Q: The target is the serine-protein kinase RsbW from Actinomycetota: MTEETAAPSPGATDVRDAVTVRMPADSAYLSVLRTATAGLAARLDFTLDEIEDLRIGVDEACAMLLTQALPGTDLTTDFELTGDGMRISVSVLTADGRLPARDTFAWTVLSALAGEVDADAGPDDRVSIVLHKRRGVAETA
The starting binder is a nanobody: QVQLVETGGGLVQPGGSLRLSCTASGFTVLTKPMTWYRQAPGKQRELVAVIFRYDKEINYTDSVRGRFTISRDNTKNMVYLQMNSLKPEDTAVYYCNVLRGDSWGQGTQVTVSS

Backbone model:
Amino acid sequence: MTEETAAPSPGATDVRDAVTVRMPADSAYLSVLRTATAGLAARLDFTLDEIEDLRIGVDEACAMLLTQALPGTDLTTDFELTGDGMRISVSVLTADGRLPARDTFAWTVLSALAGEVDADAGPDDRVSIVLHKRRGVAETA
Amino acid sequence: QVQLVETGGGLVQPGGSLRLSCTASGFTVLTKPMTWYRQAPGKQRELVAVIFRYDKEINYTDSVRGRFTISRDNTKNMVYLQMNSLKPEDTAVYYCNVLRGDSWGQGTQVTVSS
Repeated sequence: MTEETAAPSPGATDVRDAVTVRMPADSAYLSVLRTATAGLAARLDFTLDEIEDLRIGVDEACAMLLTQALPGTDLTTDFELTGDGMRISVSVLTADGRLPARDTFAWTVLSALAGEVDADAGPDDRVSIVLHKRRGVAETA
Repeated sequence: QVQLVETGGGLVQPGGSLRLSCTASGFTVLTKPMTWYRQAPGKQRELVAVIFRYDKEINYTDSVRGRFTISRDNTKNMVYLQMNSLKPEDTAVYYCNVLRGDSWGQGTQVTVSS
């Protein structure tokens, strides 16, 4: 808490609608993410089918990252709630910062579930998968 | 509880066909992305085919595209894999599951050999 305590940006009282879940990088904790994903997606009026796709997409992204995660470290998931959807970033610390391969069947499946999918490497060999699911046509209830 | 029972495997000559069946209980296959995986001796299990909920999308790994067809029968809560033009490299134990599912059946052995 000490080094990362920063004052909120001016004028950002309701601009950053975001939730972060930090948990051990271990598949035993994935149920926490399933619950958070479903709950947040429901608040954004995603259909039941879209919620299911997003839950499975988050599971798939986590599974891909857990294969490279350093033992004893955390998996961090950032949910950003947007006007027409949700952006989800899942990240782990890795030994070498190597991105998941994008020319695999698994990546094709992930893209089919989440719509827009990307991977990124950051400081300290942190690897992220970013999902961006836009809400479908909400013409009726 | 989720259970998956695979059947339909066997010994077949190259170029032959088999139809695998998967009986699911504990959930409804129509509303889930259902998959077939296979595991050859000494190799990791690989995803072969997926059929997304309500048949909205079907995808295959490149090595089976055009030869294998995944489908389901929602009244029987079953998933199928029609395998045509079989090759020796298709030899494996085949498993069905929900995409990202944690419960596995025993699988069904497919052996393609002359």
How does it sit?

A: All structures and binding effects here are computed, not measured, and numbering runs sequentially along each chain. The nanobody lies against a largely helical surface. Its Lys32, Arg53, Lys56 and Arg100 form salt bridges with the target's acidic Asp49, Glu52, Asp53 and Glu60. Its Leu47, Val50, Asn59 and Thr61 gather around target Phe105, while Pro33, Phe52 and Leu99 cover a hydrophobic patch of target Ile56, Val109, Ala112 and Leu113. This is the first baseline.

Q: What's the verdict on V50T/R100N?

A: Unfavourable, with weaker predicted binding. The mutant has no reliable pose. Threonine puts a hydroxyl where CDR2's Val50 meets target Phe105, and asparagine cannot keep CDR3's salt bridge to target Glu60. Either could matter.

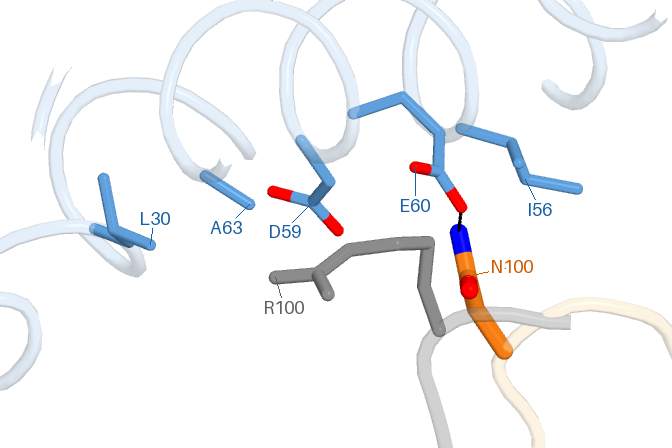
R100N near target Ile56, Asp59 and Glu60, with the old side chain gray, the new one orange and target residues blue. Throughout, dashed lines are the polar contacts of just the one model drawn; some don't hold up in repeat predictions, and the text doesn't count them.

Q: Does F52L/L99I reduce affinity for the target?

A: Yes, predicted affinity falls. In the baseline, Phe52 rests on target Ala112 and Leu113, and Leu99 on target Ile56 and Val109. Both replacements stay hydrophobic, so shape may be the issue, but the mutant's placement is too uncertain to tell.

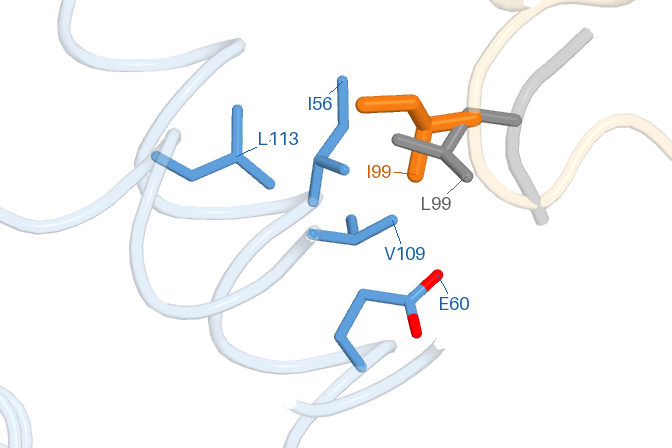
L99I beside target Ile56, Val109 and Leu113.

Q: Is R53V/R100K worse at binding than the baseline?

A: Yes, it is predicted to be worse, with no dependable pose. Valine removes the charge that CDR2's Arg53 offers target Asp49 and Asp53. Lysine keeps position 100 positive, though with less reach than arginine.

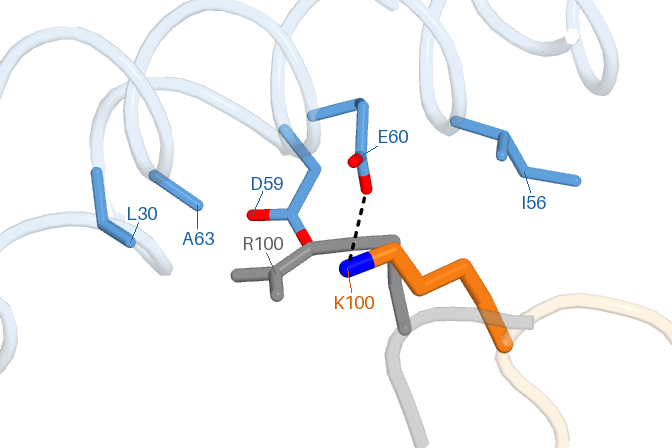
R100K beside target Asp59 and Glu60.

Q: Tell me if N59Y/R100W compromises binding.

A: It doesn't; it strengthens predicted binding and becomes the baseline. In CDR2, Tyr59 extends asparagine's contact with target Phe105 to Thr108 and Ala112. Trp100 trades the salt bridge to target Glu60 for a hydrogen bond and settles against target Ile56, Val109, Leu110 and Leu113. Binder Val50 also reaches target Val109, while binder Lys56 loses its salt bridge. Together, the rings probably bury enough hydrophobic surface to outweigh the lost charge pairs.

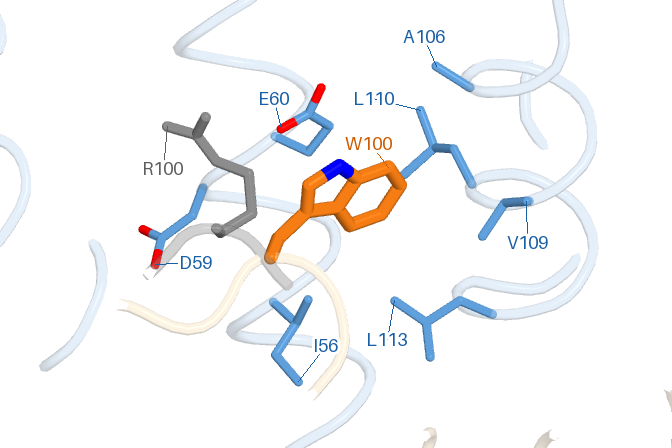
R100W among target Ile56, Glu60, Val109, Leu110 and Leu113.

Q: Is binding enhanced by V50H/Y59R?

A: No, it is greatly diminished in the prediction, and no clear pose emerges. Val50 contacts target Val109, and Tyr59 covers target Phe105, Thr108 and Ala112. A polar ring and a positive charge plausibly suit this largely nonpolar surface poorly.

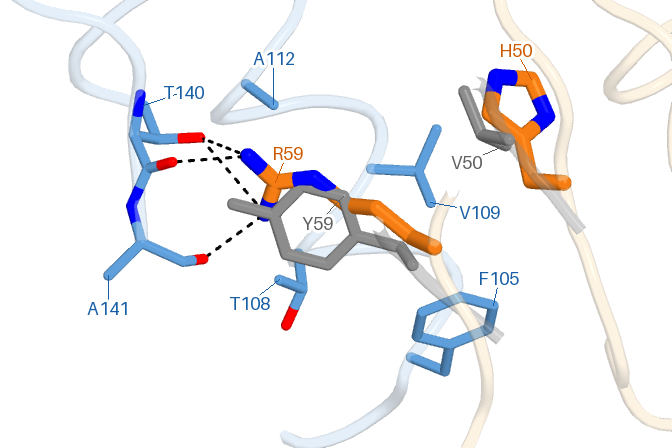
V50H and Y59R near target Phe105, Thr108, Val109 and Ala112.

Q: Is R53H/K56Y a gain or a loss, in your view?

A: Seemingly a large loss in predicted binding, without a trustworthy pose. Binder Lys56 has no steady contact to lose, so suspicion falls on the shorter, mostly neutral histidine replacing Arg53 beside target Asp49 and Asp53. The tyrosine could also contribute.

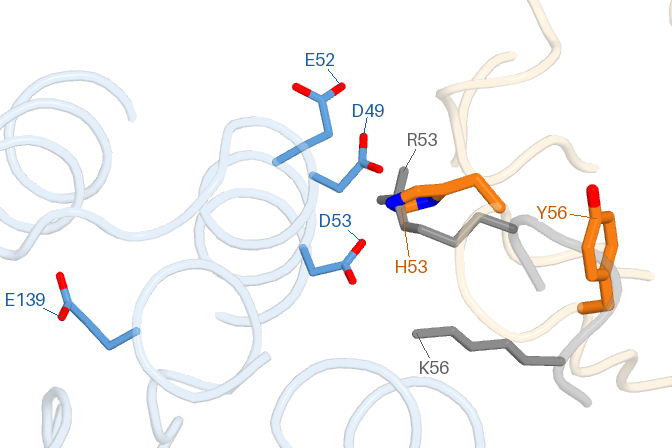
R53H and K56Y near target Asp49, Glu52 and Asp53.

Q: What's the verdict on R53K/W100T?

A: Very unfavourable, with much weaker predicted binding. The mutant cannot be placed with confidence. Lysine preserves the charge facing the target's aspartates, but threonine is presumably too small to span target Ile56 to Leu113 as Trp100 does.

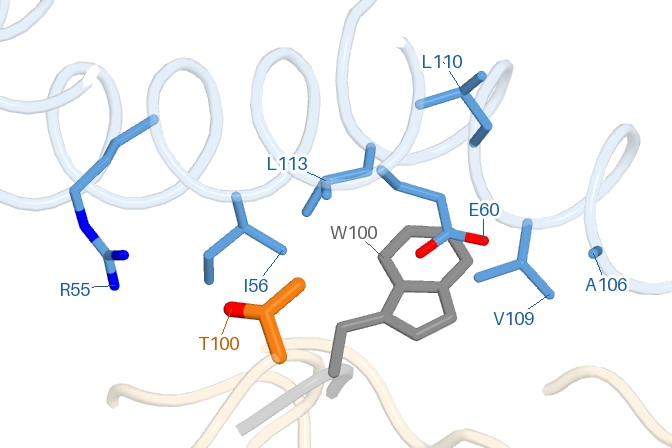
W100T, laid onto the baseline's pose, near target Ile56, Glu60, Val109 and Leu113.

Q: Does R53L/Y59F reduce affinity?

A: Yes, predicted affinity drops sharply, and the pose is unresolved. Leucine cannot form Arg53's salt bridges with target Asp49 and Asp53. Phenylalanine keeps the ring that meets target Phe105 and drops only a hydroxyl, but the two effects cannot be separated.

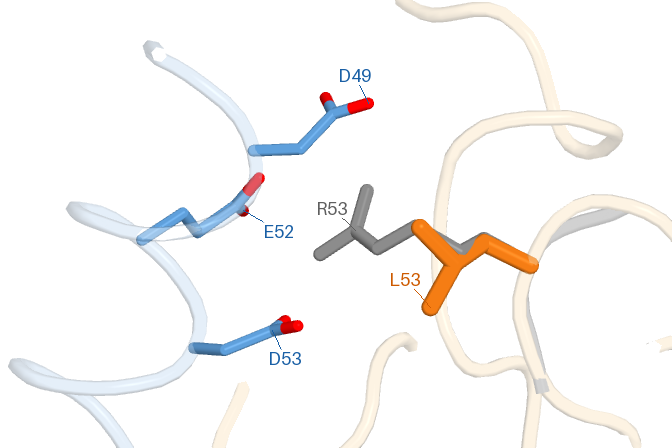
R53L, laid onto the baseline's pose, near target Asp49, Glu52 and Asp53.

Q: Is F52M/L99V worse than the baseline?

A: No, it is predicted to bind better, and both mutations carry forward. Met52 keeps phenylalanine's contacts with target Ala112 and Leu113 but gives up Val109. Val99 only grazes target Val109 and Leu113, where leucine sat firmly, and binder Pro33 now meets Leu113. Slimmer side chains may let the loops settle, though the contacts don't clearly explain the gain.

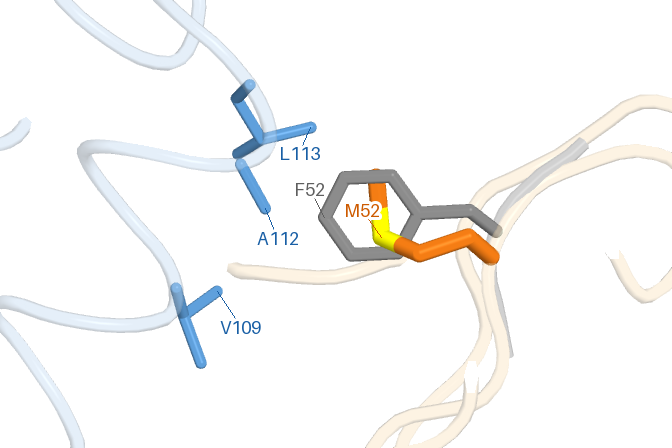
F52M beside target Val109, Ala112 and Leu113.

Q: Tell me if T31S/P33N compromises binding.

A: It doesn't; predicted binding strengthens, making this the baseline. In CDR1, Ser31 only brushes target Asp49, as threonine did. Asn33 exchanges proline's contact with target Leu113 for a hydrogen bond to target Asp53. That bond may be the benefit, even as binder Lys32 and Arg53 lose some contact with target Glu52 and Arg53 lets go of the target's Asp49 backbone.

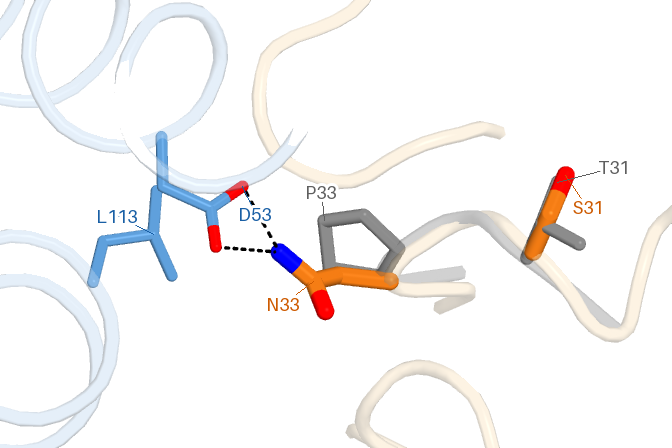
T31S and P33N with target Asp53 and Leu113.

Q: Is binding enhanced by Y59N/V99I?

A: No, predicted binding is diminished. Asn59 keeps target Phe105 but loses Thr108 and Ala112. Ile99 adds target Val109 to valine's contact with Leu113, while binder Met52 loses Leu113. The missing ring, crowding by isoleucine, or both could be responsible.

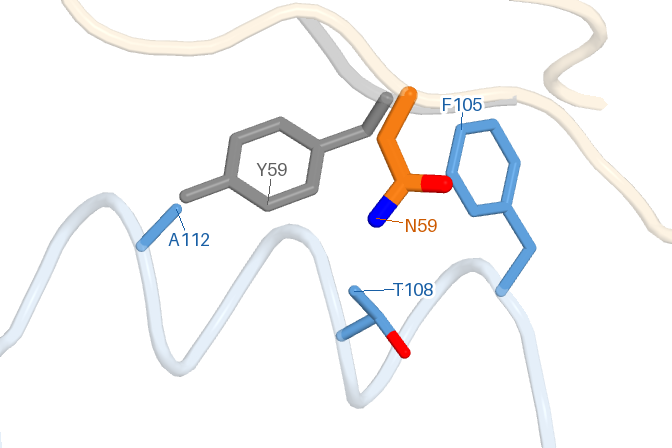
Y59N beside target Phe105, Thr108 and Ala112.

Q: Would you call N33P/V99L a gain or a loss?

A: A large predicted loss. Proline cannot donate Asn33's hydrogen bond to target Asp53. Leu99 gains target Val109, and binder Arg53 pairs with target Glu52, but binder Leu47 and Met52 lose target Val109 and Leu113 respectively. As with isoleucine, extra bulk at 99 may displace neighbours.

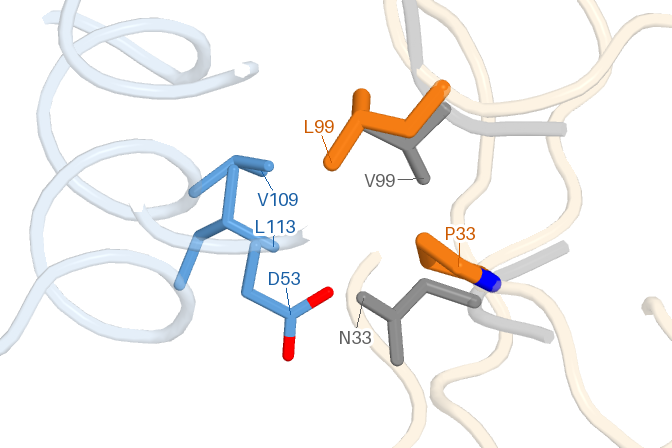
N33P and V99L near target Asp53, Val109 and Leu113.

Q: What's the verdict on R53K/W100Y?

A: Very unfavourable for predicted binding. Lys53 keeps both aspartate salt bridges and adds one to target Glu52. Tyr100 holds target Ile56 and Glu60 and gains Asp59, but loses tryptophan's contacts with Ala106, Val109, Leu110 and Leu113. Binder Val99 also leaves target Leu113. Lost hydrophobic packing is the likelier cause.

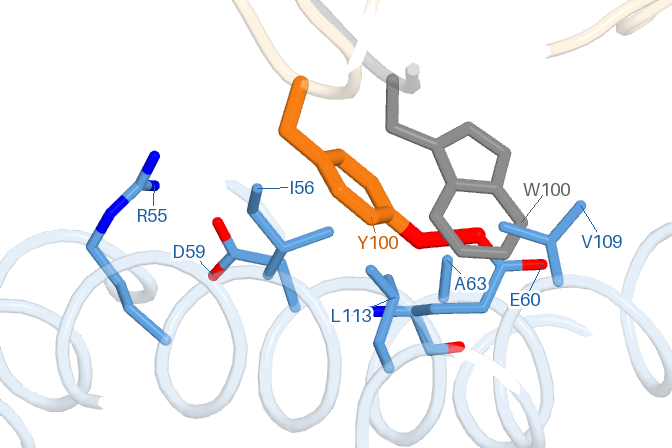
W100Y near target Ile56, Asp59, Glu60, Val109 and Leu113.

Q: Does R53N/W100Y reduce affinity?

A: Yes, by a wide margin in the prediction. Tyrosine again replaces the larger tryptophan, now with no charge at 53 for the target's aspartates. Unlike the lysine version, this mutant has no credible pose, hinting that the charge helps position the binder.

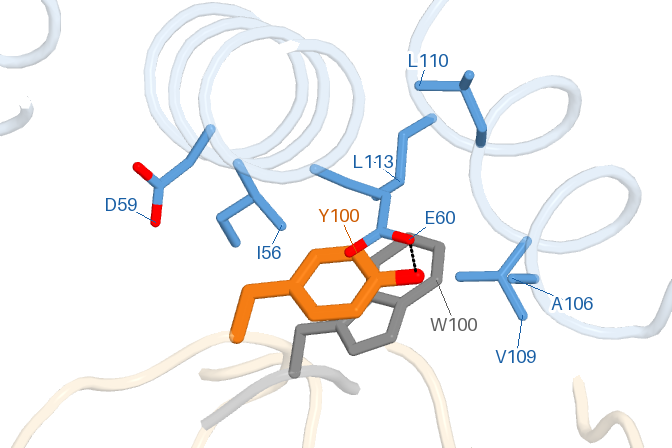
W100Y among target Ile56, Glu60, Val109, Leu110 and Leu113.

Q: Is S31R/Y59Q worse than the baseline?

A: Yes, its predicted binding is worse. Arg31, like serine, hardly reaches target Asp49, so its charge finds no steady partner. Gln59 keeps target Phe105 and Thr108 but loses Ala112, and binder Val50 loses target Val109. A flexible amide probably covers this surface less well than a ring.

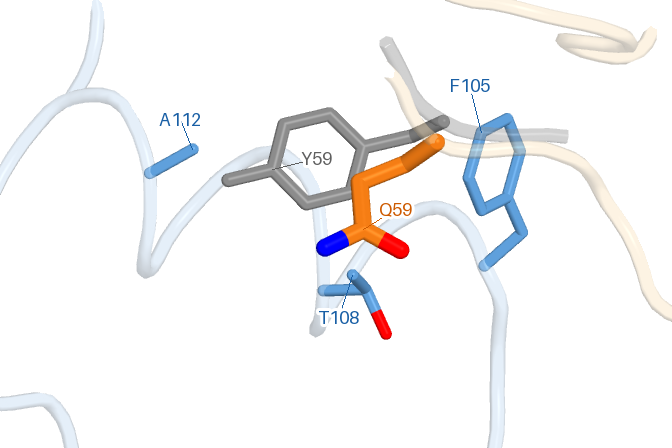
Y59Q beside target Phe105, Thr108 and Ala112.

Q: Tell me if Y59L/W100N compromises binding.

A: Yes, predicted binding is badly compromised. Leu59 swaps target Ala112 for Val109. Asn100 hydrogen-bonds to target Asp59, but of tryptophan's partners it retains only Ile56. Binder Leu47, Val50 and Val99 lose hydrophobic contacts too. The new polar contacts, including binder Arg53 to target Glu52, apparently cannot compensate.

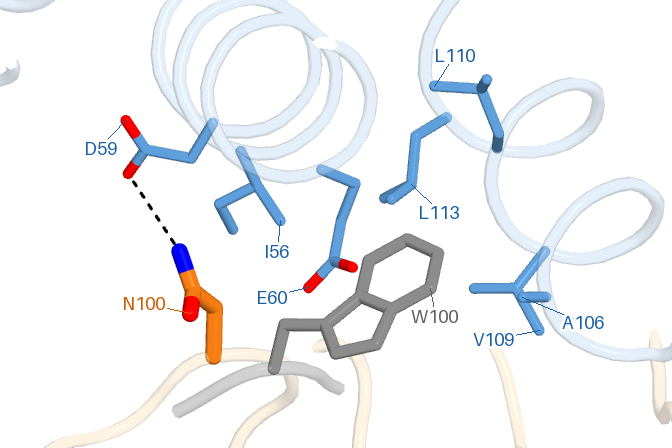
W100N near target Ile56, Asp59, Val109 and Leu113.

Q: Is binding enhanced by R53E/W100R?

A: No, it is heavily diminished in the prediction, leaving no convincing pose. Glutamate would likely repel target Asp49 and Asp53, Arg53's partners, while arginine at 100 gives up tryptophan's broad hydrophobic face.

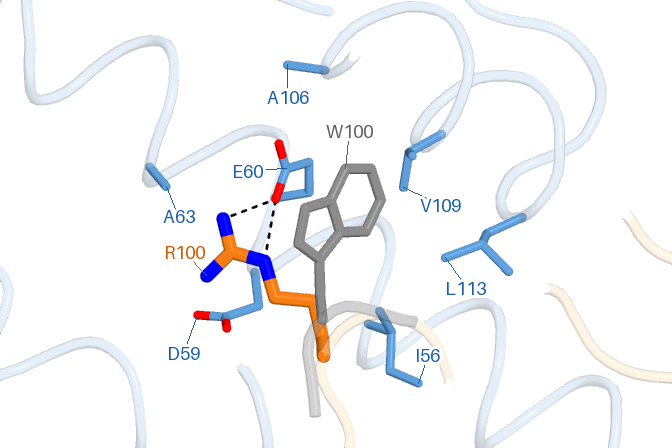
W100R near target Ile56, Asp59, Glu60, Val109 and Leu113.

Q: Is V50G/Y59F a gain or a loss?

A: Seemingly a large loss in predicted binding. Phe59 keeps tyrosine's contacts with target Phe105, Thr108 and Ala112. Gly50 loses target Val109 and scarcely meets Phe105, and binder Leu47 and Met52 lose packing too. A gap left by valine is the likelier cause, although tyrosine's hydroxyl may also count.

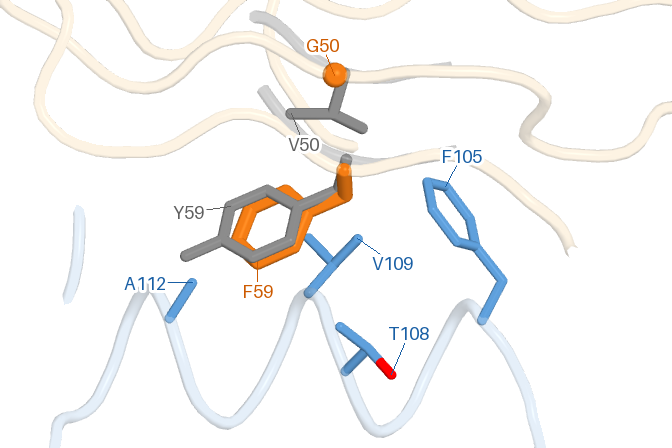
V50G and Y59F near target Phe105, Thr108, Val109 and Ala112.

Q: Which design is best overall?

A: The one carrying T31S/P33N/F52M/N59Y/L99V/R100W, predicted to bind far better than the start, with a confidently modelled interface: QVQLVETGGGLVQPGGSLRLSCTASGFTVLSKNMTWYRQAPGKQRELVAVIMRYDKEIYYTDSVRGRFTISRDNTKNMVYLQMNSLKPEDTAVYYCNVVWGDSWGQGTQVTVSS

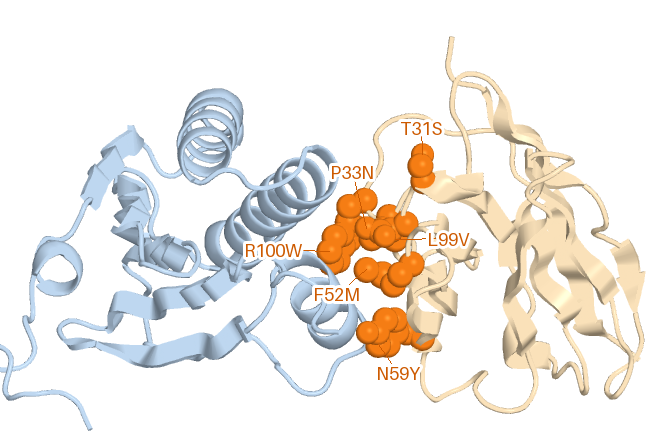
The final complex, with the target pale blue, the binder pale orange and side chains that differ from the start as orange spheres.

Q: What does this target want from a binder?

A: The predictions favour broad hydrophobic coverage beside a charge-matched edge, though paired mutations leave individual contributions uncertain. They favour tryptophan at binder position 100, spanning target Ile56, Glu60, Ala106, Val109, Leu110 and Leu113, and tyrosine at 59 across target Phe105, Thr108 and Ala112. Binder Leu47 and Val50 supply nonpolar packing on target Phe105 and Val109, while flexible Met52 and compact Val99 share target Leu113.

On the acidic edge, they favour positive and hydrogen-bonding side chains: binder Arg53 for target Asp49 and Asp53, Lys32 for target Glu52, Asn33 for target Asp53, and Tyr54 for target Asp49.

They argue against smaller or more polar residues at 100, losing the ring at 59, glycine or polar residues at 50, extra bulk at 99, and neutral or negative side chains at 53.